User: The target is acyl carrier protein, whose residues take no prefix: MNTLTLAELIAQLQQAFAGFLGMDPAEVNPNASIKELGMDSLTAVELAIDIEDRLGVSLFLTDFTGRETIAGLAASFLEERVA
The starting antibody Fv, with heavy (H:) and light (L:) chains each numbered sequentially, is: VH: EVQLVQSGAEVKKPGASVKVSCKASGYTFTYFQMYWVRQAPGQGLEWIGEINPYNSNTNFNEKFKSRATLTVDTSTSTAYLELSSLRSEDTAVYYCARGGWLRYWGQGTLVTVSS VL: DIQMTQSPSSLSASVGDRVTITCKASQNVGSELAWFQQKPGKAPKGLIRSASKLQSGVPSRFSGSGSGTDFTLTISSLQPEDFATYYCQQLFSDPLTFGQGTKVEIK

Folding the sequences together gives this model.
């Protein structure tokens, strides 16, 4: 059973992104695209690995193409698990 | 249930403009980019561009950048594509599709450009 | 622009056949490749993302493989509902581009 809510997953992704961006987690806008946050594709690969290692949430590399938002990634992940 | 419902078919003359709407429901509209893709009759798929509904930032295929406008109305969860200076080669079915791996697509809007 | 070339452009097959469609990118796109199915008069439906990952609700007879420039969509045992046109799409760089399509027809 997946016990993470959407809000909890967004918050954990904000924290992970903040570490790579050198920002306060609260300042990471979950509705901005990954590209707008200043994340390039190589850094996104490293982040995806870190997220999987730390959170046990499997994200695919192409989910960080720069077009997705943190909120959208979290929602898409939960949509897939329900289906 | 996620749904994208597009406006009805349009018939236009060369030089005119068209505005296609795409009303989203079943998810939080601002969380996902909205993509626009077209398909000429008997042809393949062509990406026009995308918009982030949260901040209205856009990204375009350069082919369309001078003639295409993407907007959103977050109060109605509706995205819009406007294409100006229409030509006969713009005759196509125009689709909206939600980001998040392009899993959800609108039903398509046929735009016919003829004299 | 990255050109996506599908092979074959069309094929005829029978129910139960194994079908293989290839997609070649003019530049390395890593694994940022998706596959779509489209039936006449309908919007495309996403099948595969990230070259090999099935979209939710897609039957397991569909699979994707490849990376870099050469990609393959395989249908292990063709079903009546699989007669459609299939497109690949690269998501690596703008403009996002699609292959020209492969029409799978009943024999």
């Amino acid at each position: 059973m997946n016990t993470l809510t959407l809000a909890e997953l967004i918050a954990q992704l904000q924290q992970a992104f903040a570490g790579f961006l050198g920002m306060d987690p609260a300042e990471v806008n979950p509705n901005a695209s990954i590209k707008e946050l200043g994340m390039d594709s190589l850094t996104a690969v490293e982040l995806a690995i870190d997220i999987e290692d730390r959170l046990g949430v499997s994200l695919f590399l192409t989910d960080f193409t720069g077009r997705e938002t943190i909120a959208g990634l979290a929602a898409s992940f939960l949509e897939e698990r329900v289906a | 249930e996620v749904q994208l419902v597009q406006s009805g078919a349009e018939v236009k003359k060369p030089g005119a403009s068209v505005k296609v709407s795409c009303k989203a429901s079943g998810y939080t509209f601002t969380y996902f980019q909205m993509y626009w893709v077209r398909q000429a009759p008997g042809q393949g798929l062509e990406w026009i561009g995308e918009i982030n509904p949260y901040n209205s930032n856009t990204n375009f295929n350069e082919k369309f950048k001078s003639r295409a406008t993407l907007t959103v109305d977050t109060s109605t969860s509706t995205a819009y594509l406007e294409l100006s200076s229409l030509r006969s080669e713009d005759t196509a079915v125009y689709y909206c599709a939600r980001g998040g791996w392009l899993r959800y697509w609108g039903q398509g809007t046929l735009v016919t450009v003829s004299s | 622009d990255i050109q996506m070339t599908q092979s074959p452009s069309s094929l005829s097959a029978s129910v139960g056949d194994r079908v293989t469609i290839t997609c070649k990118a003019s530049q390395n796109v890593g694994s940022e490749l998706a596959w779509f199915q489209q039936k006449p008069g309908k919007a495309p439906k996403g099948l595969i993302r990230s070259a090999s990952k099935l979209q939710s609700g897609v039957p397991s007879r569909f699979s994707g493989s490849g990376s870099g420039t050469d990609f393959t969509l395989t249908i292990s045992s063709l079903q009546p509902e699989d007669f459609a046109t299939y497109y690949c799409q690269q998501l690596f760089s703008d403009p996002l581009t699609f292959g020209q399509g492969t029409k799978v027809e009943i024999k």

Reply: All structures and outcomes here are computed, and none has been checked by experiment.

User: What do H:Y31F, L:R49T, L:S50F and L:L96A do together? H:Tyr31 touches Asn31, Thr69 and Ala71; L:Arg49 meets Phe60 and pairs with Glu80; L:Ser50 hydrogen-bonds to Thr62; L:Leu96 rests against Arg67.

Reply: Predicted binding is sharply reduced. No reliable pose emerges, so although losing polar partners may matter, no single swap can be blamed.

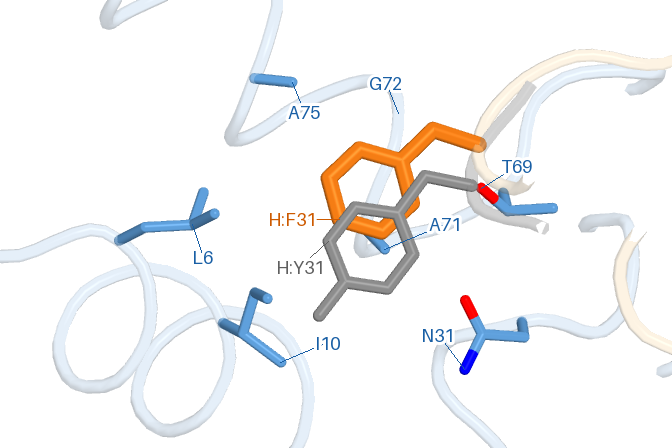
H:Y31F, old side chain gray and new orange, with the target's Asn31, Thr69 and Ala71 in blue. Throughout, dashed lines are the polar contacts of just the one model drawn; only those that persist from model to model count as bonds in the text.

User: How about H:F32W, H:Y54L, H:R103A and L:L91M? H:Phe32 lies against Gly72 and Ala75, and H:Tyr54 against Asn29 and Asn31. H:Arg103 grazes Glu79, Glu80 and Ala83, and L:Leu91 grazes Thr65 and Arg67.

Reply: This variant comes out far behind in the prediction. Its placement is too uncertain for contacts to explain why.

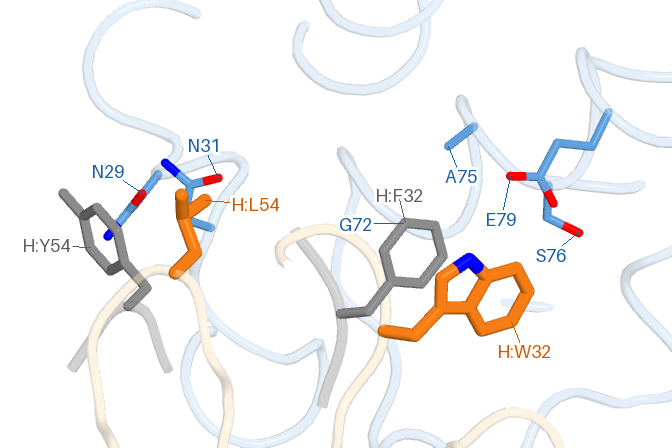
H:F32W and H:Y54L near Asn29, Asn31, Gly72 and Ala75.

User: And L:L54F, where the leucine just brushes Glu80?

Reply: The swap is predicted to be tolerated, without gain. The phenylalanine finds no lasting partner, suggesting a peripheral position, and H:Tyr31 and H:Tyr54 lose touch with Asn31 and Asn29 respectively. The starting Fv remains the working design.

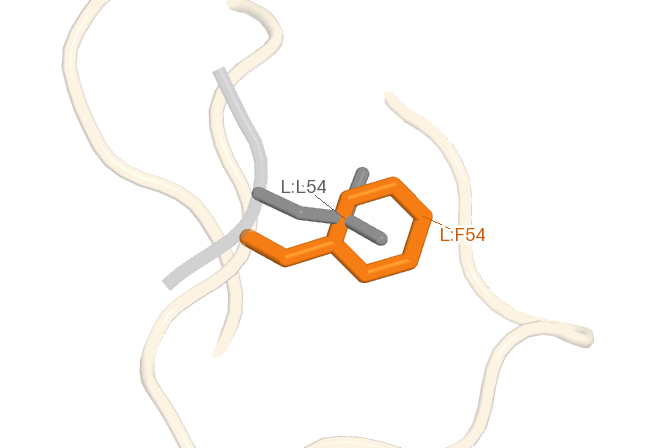
L:L54F, with no target residue near enough to draw.

User: What of H:Q33Y, H:W101K and L:D94R? H:Gln33 hydrogen-bonds to Arg67's backbone, H:Trp101 leans on Asp63, and L:Asp94 forms a salt bridge with Arg67.

Reply: They are predicted to be very damaging, leaving no dependable pose. A positive charge facing Arg67 is one plausible cause among several.

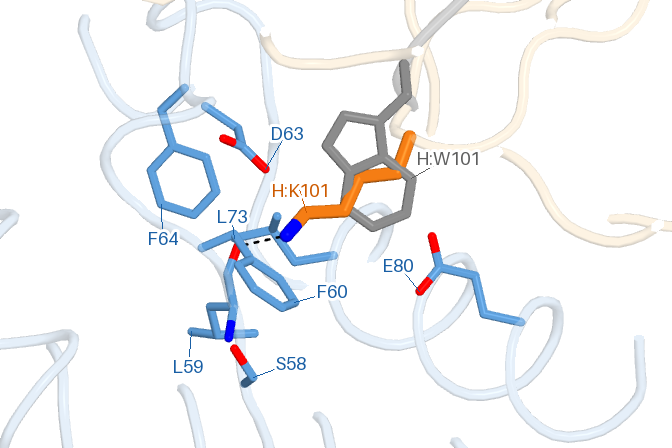
H:W101K near Phe60, Asp63 and Leu73.

User: H:Asn55 hydrogen-bonds to Glu36. What happens with H:N55G?

Reply: Predicted binding is essentially unchanged, and the swap is not kept. Glycine loses the bond, which seems dispensable, perhaps because H:Asn57 also reaches Glu36.

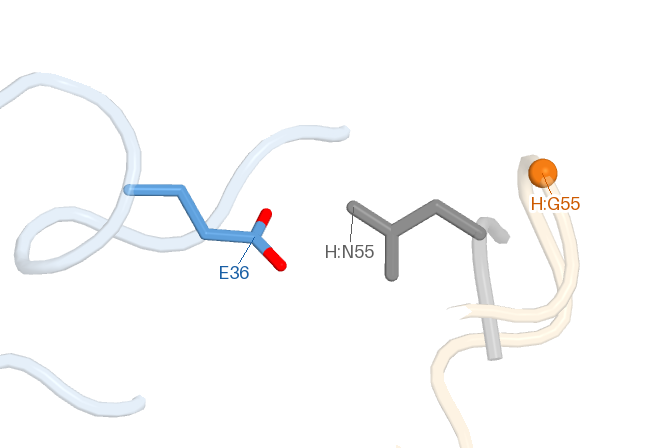
H:N55G beside Glu36.

User: Consider H:Y31S, H:Y54N and L:K53R. H:Tyr31 meets Asn31, Thr69 and Ala71, H:Tyr54 covers Asn29 and Asn31, and L:Lys53 lies along Phe60.

Reply: The combination is predicted to destabilize the complex. No trustworthy pose appears, though trading two rings for small polar groups may remove useful packing.

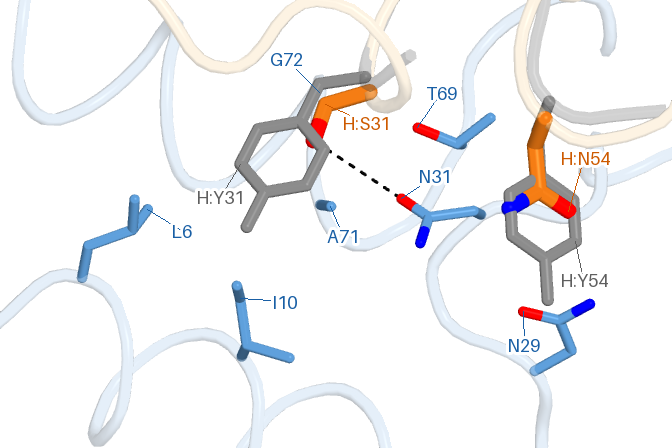
H:Y31S and H:Y54N near Asn29, Asn31 and Ala71.

User: What about H:W101F alone, where tryptophan leans on Asp63?

Reply: Predicted binding is improved, and this becomes the working design. Phenylalanine keeps Asp63 and adds Ser76, while the H:Gly100 backbone gains a hydrogen bond to Glu68. The smaller ring probably lets the loop settle better against the target.

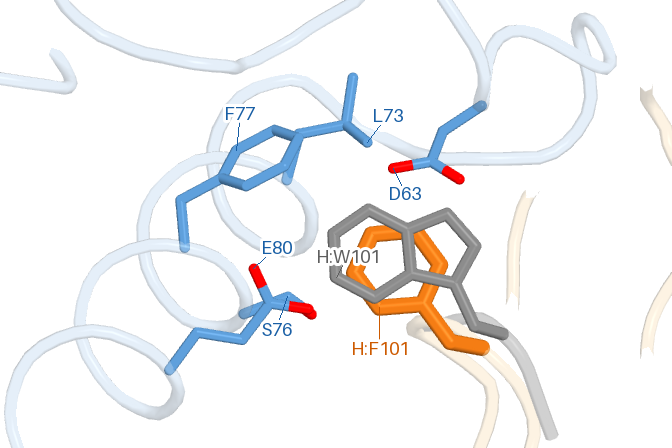
H:W101F among Asp63, Leu73, Ser76 and Phe77.

User: How do H:E50D, L:S31W and L:E32G fare? H:Glu50 pairs with Arg67, L:Ser31 skims Thr62, and L:Glu32 presses on Thr65.

Reply: They come out ahead in the prediction, and all are carried forward. H:Asp50 keeps the salt bridge and packs against Arg67, as H:Gln33 and H:Asn59 now do, though H:Tyr35 loses its hydrogen bond there. L:Trp31 reaches Phe60, while L:Gly32 only brushes Thr62. Aromatic packing and a snugger fit around Arg67 could both contribute.

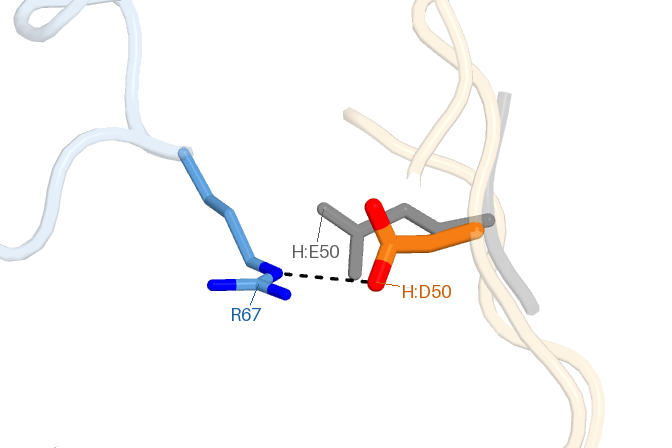
H:E50D beside Arg67.

User: And H:T28I, H:N57K, H:L102T and H:R103D? H:Asn57 hydrogen-bonds to Glu36, H:Arg103 grazes Glu79 and Glu80, and the other two have no stable contact.

Reply: This set is predicted to be advantageous and joins the working design. H:Lys57 forms a salt bridge with Glu36, H:Ile28 brushes Leu6, and H:Thr102 and H:Asp103 stay clear. H:Phe101 gains Leu73 and a backbone hydrogen bond to Ser76, while the H:Tyr31 bond to Thr69 and H:Gln33 bond to Arg67 disappear. The charge pair and better-seated ring may help, but no swap is isolated.

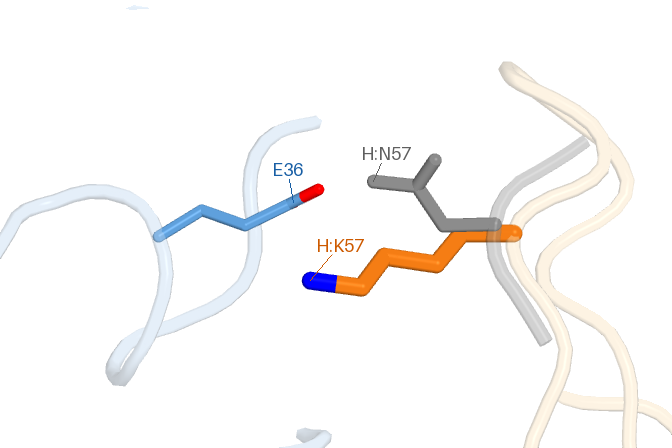
H:N57K beside Glu36.

User: L:Asp94 pairs with Arg67. What does L:D94L do?

Reply: It is predicted to be severely harmful. Leucine hardly reaches Arg67, and H:Asp50 loses its salt bridge too. The two aspartates appear to hold the arginine jointly, which a hydrocarbon side chain cannot do.

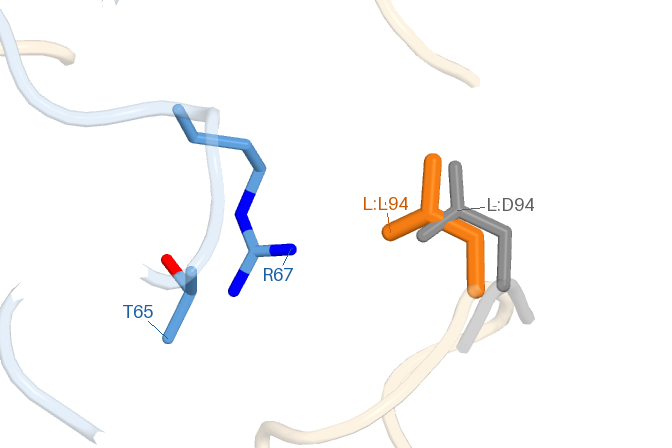
L:D94L near Thr65 and Arg67.

User: What about H:F32Y, H:F101L and L:G32Y? H:Phe32 touches Ala75, and L:Gly32 skims Phe64. H:Phe101 sits among Thr62, Leu73, Ser76, Phe77 and Glu80.

Reply: Predicted binding is greatly reduced. H:Tyr32 adds Gly72 and L:Tyr32 meets Thr65, but H:Leu101 loses Thr62, Phe77 and Glu80, and both L:Trp31 and L:Leu91 let go of Phe64. Leucine may underfill its site, or the light-chain tyrosine may displace its neighbors.

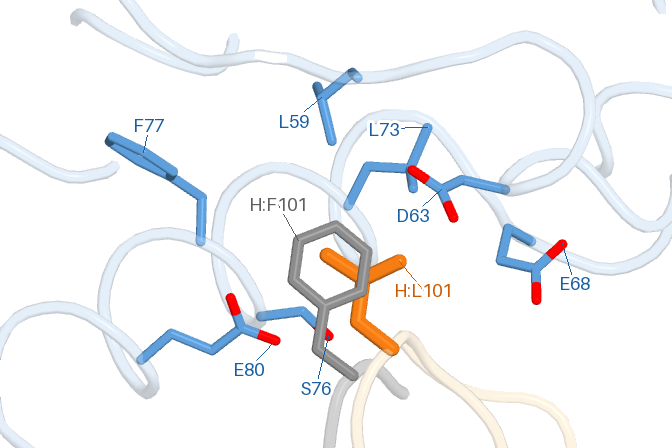
H:F101L among Asp63, Leu73, Ser76 and Phe77.

User: And H:F32N, H:K57I and L:S93G? H:Phe32 rests on Ala75, H:Lys57 pairs with Glu36, and L:Ser93 grazes Thr65.

Reply: This variant falls behind in the prediction. H:Asn32 only skims Gly72 and Ser76, H:Ile57 touches Glu36 without a charge to offer, and L:Gly93 still grazes Thr65. H:Phe101 also loses Leu73 and Phe77, so weaker packing and the missing salt bridge may share the cost.

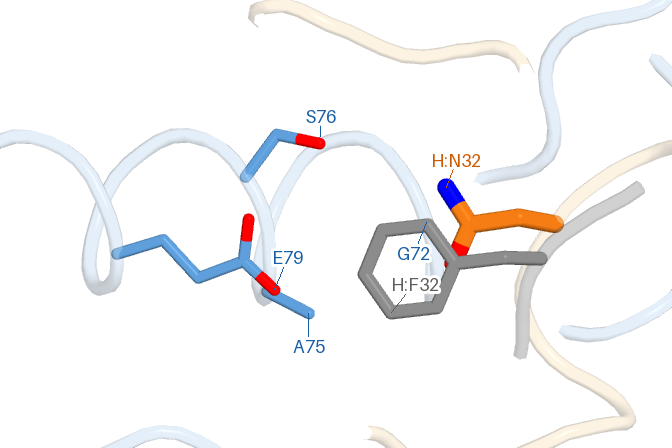
H:F32N near Gly72, Ala75 and Ser76.

User: What follows from H:D50N, H:G100E and L:K53S? H:Asp50 pairs with Arg67, H:Gly100 brushes Thr62 and Ser76, and L:Lys53 lies along Phe60.

Reply: They are predicted to destabilize the complex strongly. H:Asn50 and L:Ser53 keep only faint contact with their partners. H:Glu100 hydrogen-bonds to Thr65 but sits close to Glu68, so repulsion probably compounds the lost salt bridge.

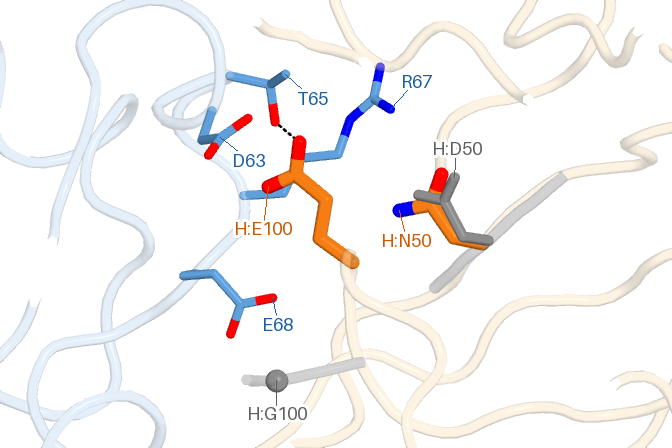
H:G100E and H:D50N near Thr65, Arg67 and Glu68, with the old binder laid onto the new pose.

User: H:Tyr31 now packs against Leu6, Ile10 and Ala71. How does H:Y31E do?

Reply: The swap is predicted to be damaging. Glutamate merely skims the area, and the H:Lys57 salt bridge to Glu36 is lost. This nonpolar patch likely suits a ring better than a charge.

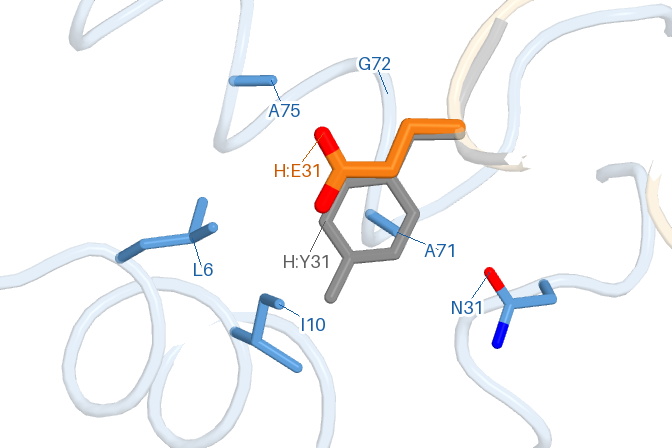
H:Y31E near Leu6, Ile10 and Ala71.

User: What of H:Y54R, H:Y104F and L:D94L? H:Tyr54 covers Asn31, H:Tyr104 grazes Glu79, and L:Asp94 pairs with Arg67.

Reply: The prediction puts this variant far behind, with no credible pose. L:D94L was very costly alone and could account for that, leaving the other swaps unjudged.

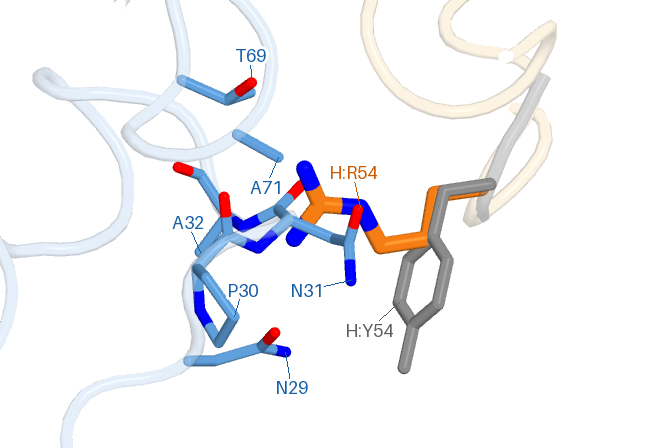
H:Y54R near Asn29 and Asn31, with the variant laid onto the earlier design's pose.

User: And H:Q33Y, H:F101M and L:L96W? H:Gln33 packs against Arg67, H:Phe101 sits by Leu73, Ser76 and Phe77, and L:Leu96 brushes Thr65 and Arg67.

Reply: Predicted binding is reduced. Both new rings meet Arg67, and H:Tyr33 adds Ser33, but H:Met101 packs only against Leu59 and Ser76. L:Trp31 and L:Leu91 lose Phe64. Flexible methionine may replace the ring poorly, though bulk around Arg67 could also shift the fit.

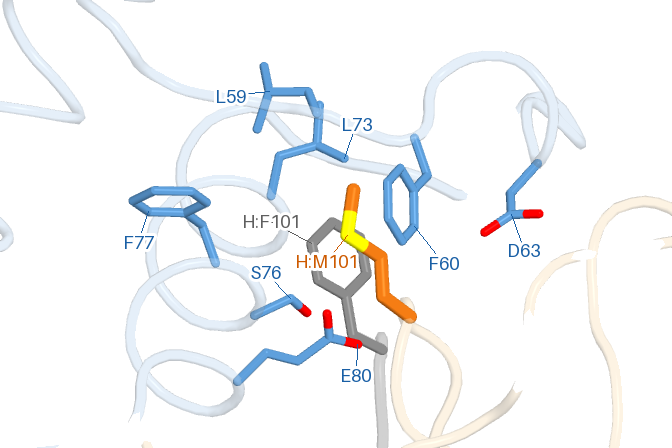
H:F101M among Leu59, Leu73, Ser76 and Phe77.

User: H:Arg98 forms a salt bridge with Glu79. What does H:R98L do?

Reply: It is predicted to be highly damaging. Leucine has no lasting target contact, H:Tyr31 loses Ile10, and H:Phe101 loses Thr62 and its bond to Ser76. The charge pair seems to position the surrounding loops.

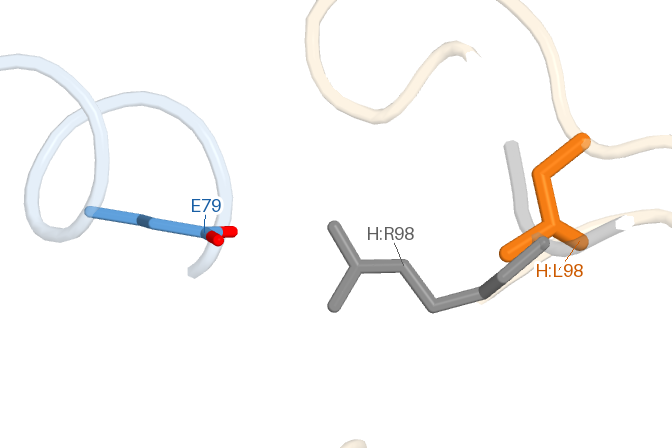
H:R98L beside Glu79.

User: How about H:Y31E with L:V29L and L:S56Y? H:Tyr31 covers Leu6, Ile10 and Ala71, L:Val29 brushes Phe64, and L:Ser56 brushes Ala83.

Reply: This variant is predicted to be harmful. Glutamate again only skims the patch, and neither light-chain replacement holds a contact. The result resembles H:Y31E alone, which likely explains it.

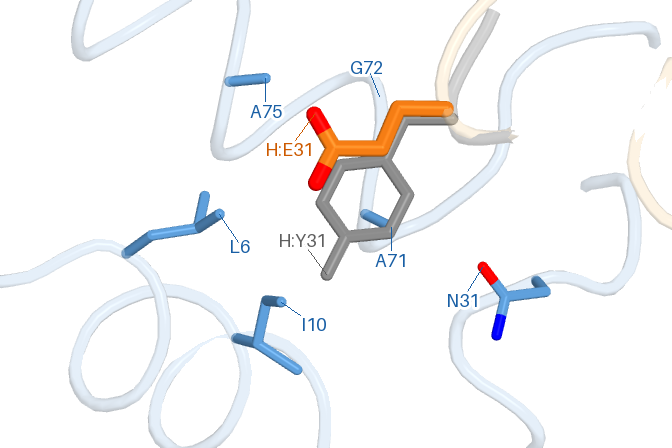
H:Y31E near Leu6, Ile10 and Ala71.

User: Which design is best overall, and what does this target want?

Reply: The best carries H:T28I, H:E50D, H:N57K, H:W101F, H:L102T, H:R103D, L:S31W and L:E32G. It comes out far ahead of the start in the prediction, with moderate confidence in its interface.

Its sequence is: VH: EVQLVQSGAEVKKPGASVKVSCKASGYIFTYFQMYWVRQAPGQGLEWIGDINPYNSKTNFNEKFKSRATLTVDTSTSTAYLELSSLRSEDTAVYYCARGGFTDYWGQGTLVTVSS VL: DIQMTQSPSSLSASVGDRVTITCKASQNVGWGLAWFQQKPGKAPKGLIRSASKLQSGVPSRFSGSGSGTDFTLTISSLQPEDFATYYCQQLFSDPLTFGQGTKVEIK

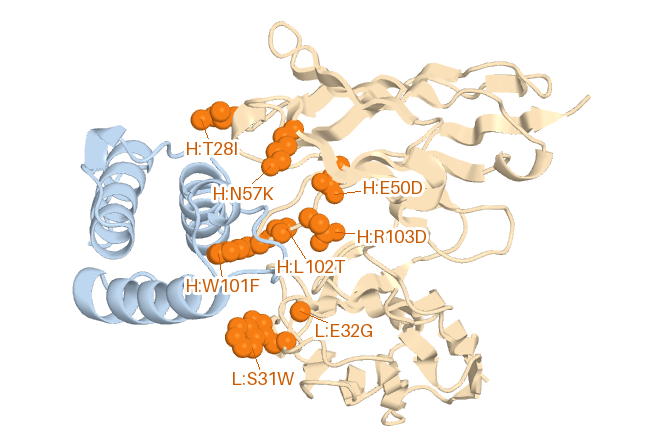
The final complex, target pale blue and binder pale orange, with side chains that differ from the start as orange spheres.

The predictions favor matched charges: aspartates at H:50 and L:94 around Arg67, and arginine at H:98 against Glu79. Single swaps support L:Asp94 and H:Arg98 most directly. H:Lys57 opposite Glu36 and L:Arg49 opposite Glu80 fit the pattern, with less direct evidence.

They also favor aromatic side chains on the nonpolar patches: H:Tyr31 over Leu6, Ile10 and Ala71, phenylalanine rather than tryptophan at H:101 against Leu73 and Phe77, and, more tentatively, L:Trp31 against Val45, Phe60 and Phe64.

H:55 and L:54 appear to tolerate change. The predictions argue against removing the charges facing Arg67 or Glu79 and against glutamate at H:31. From combined swaps only, they also disfavor an acid at H:100 near Glu68 and a nonaromatic side chain at H:101.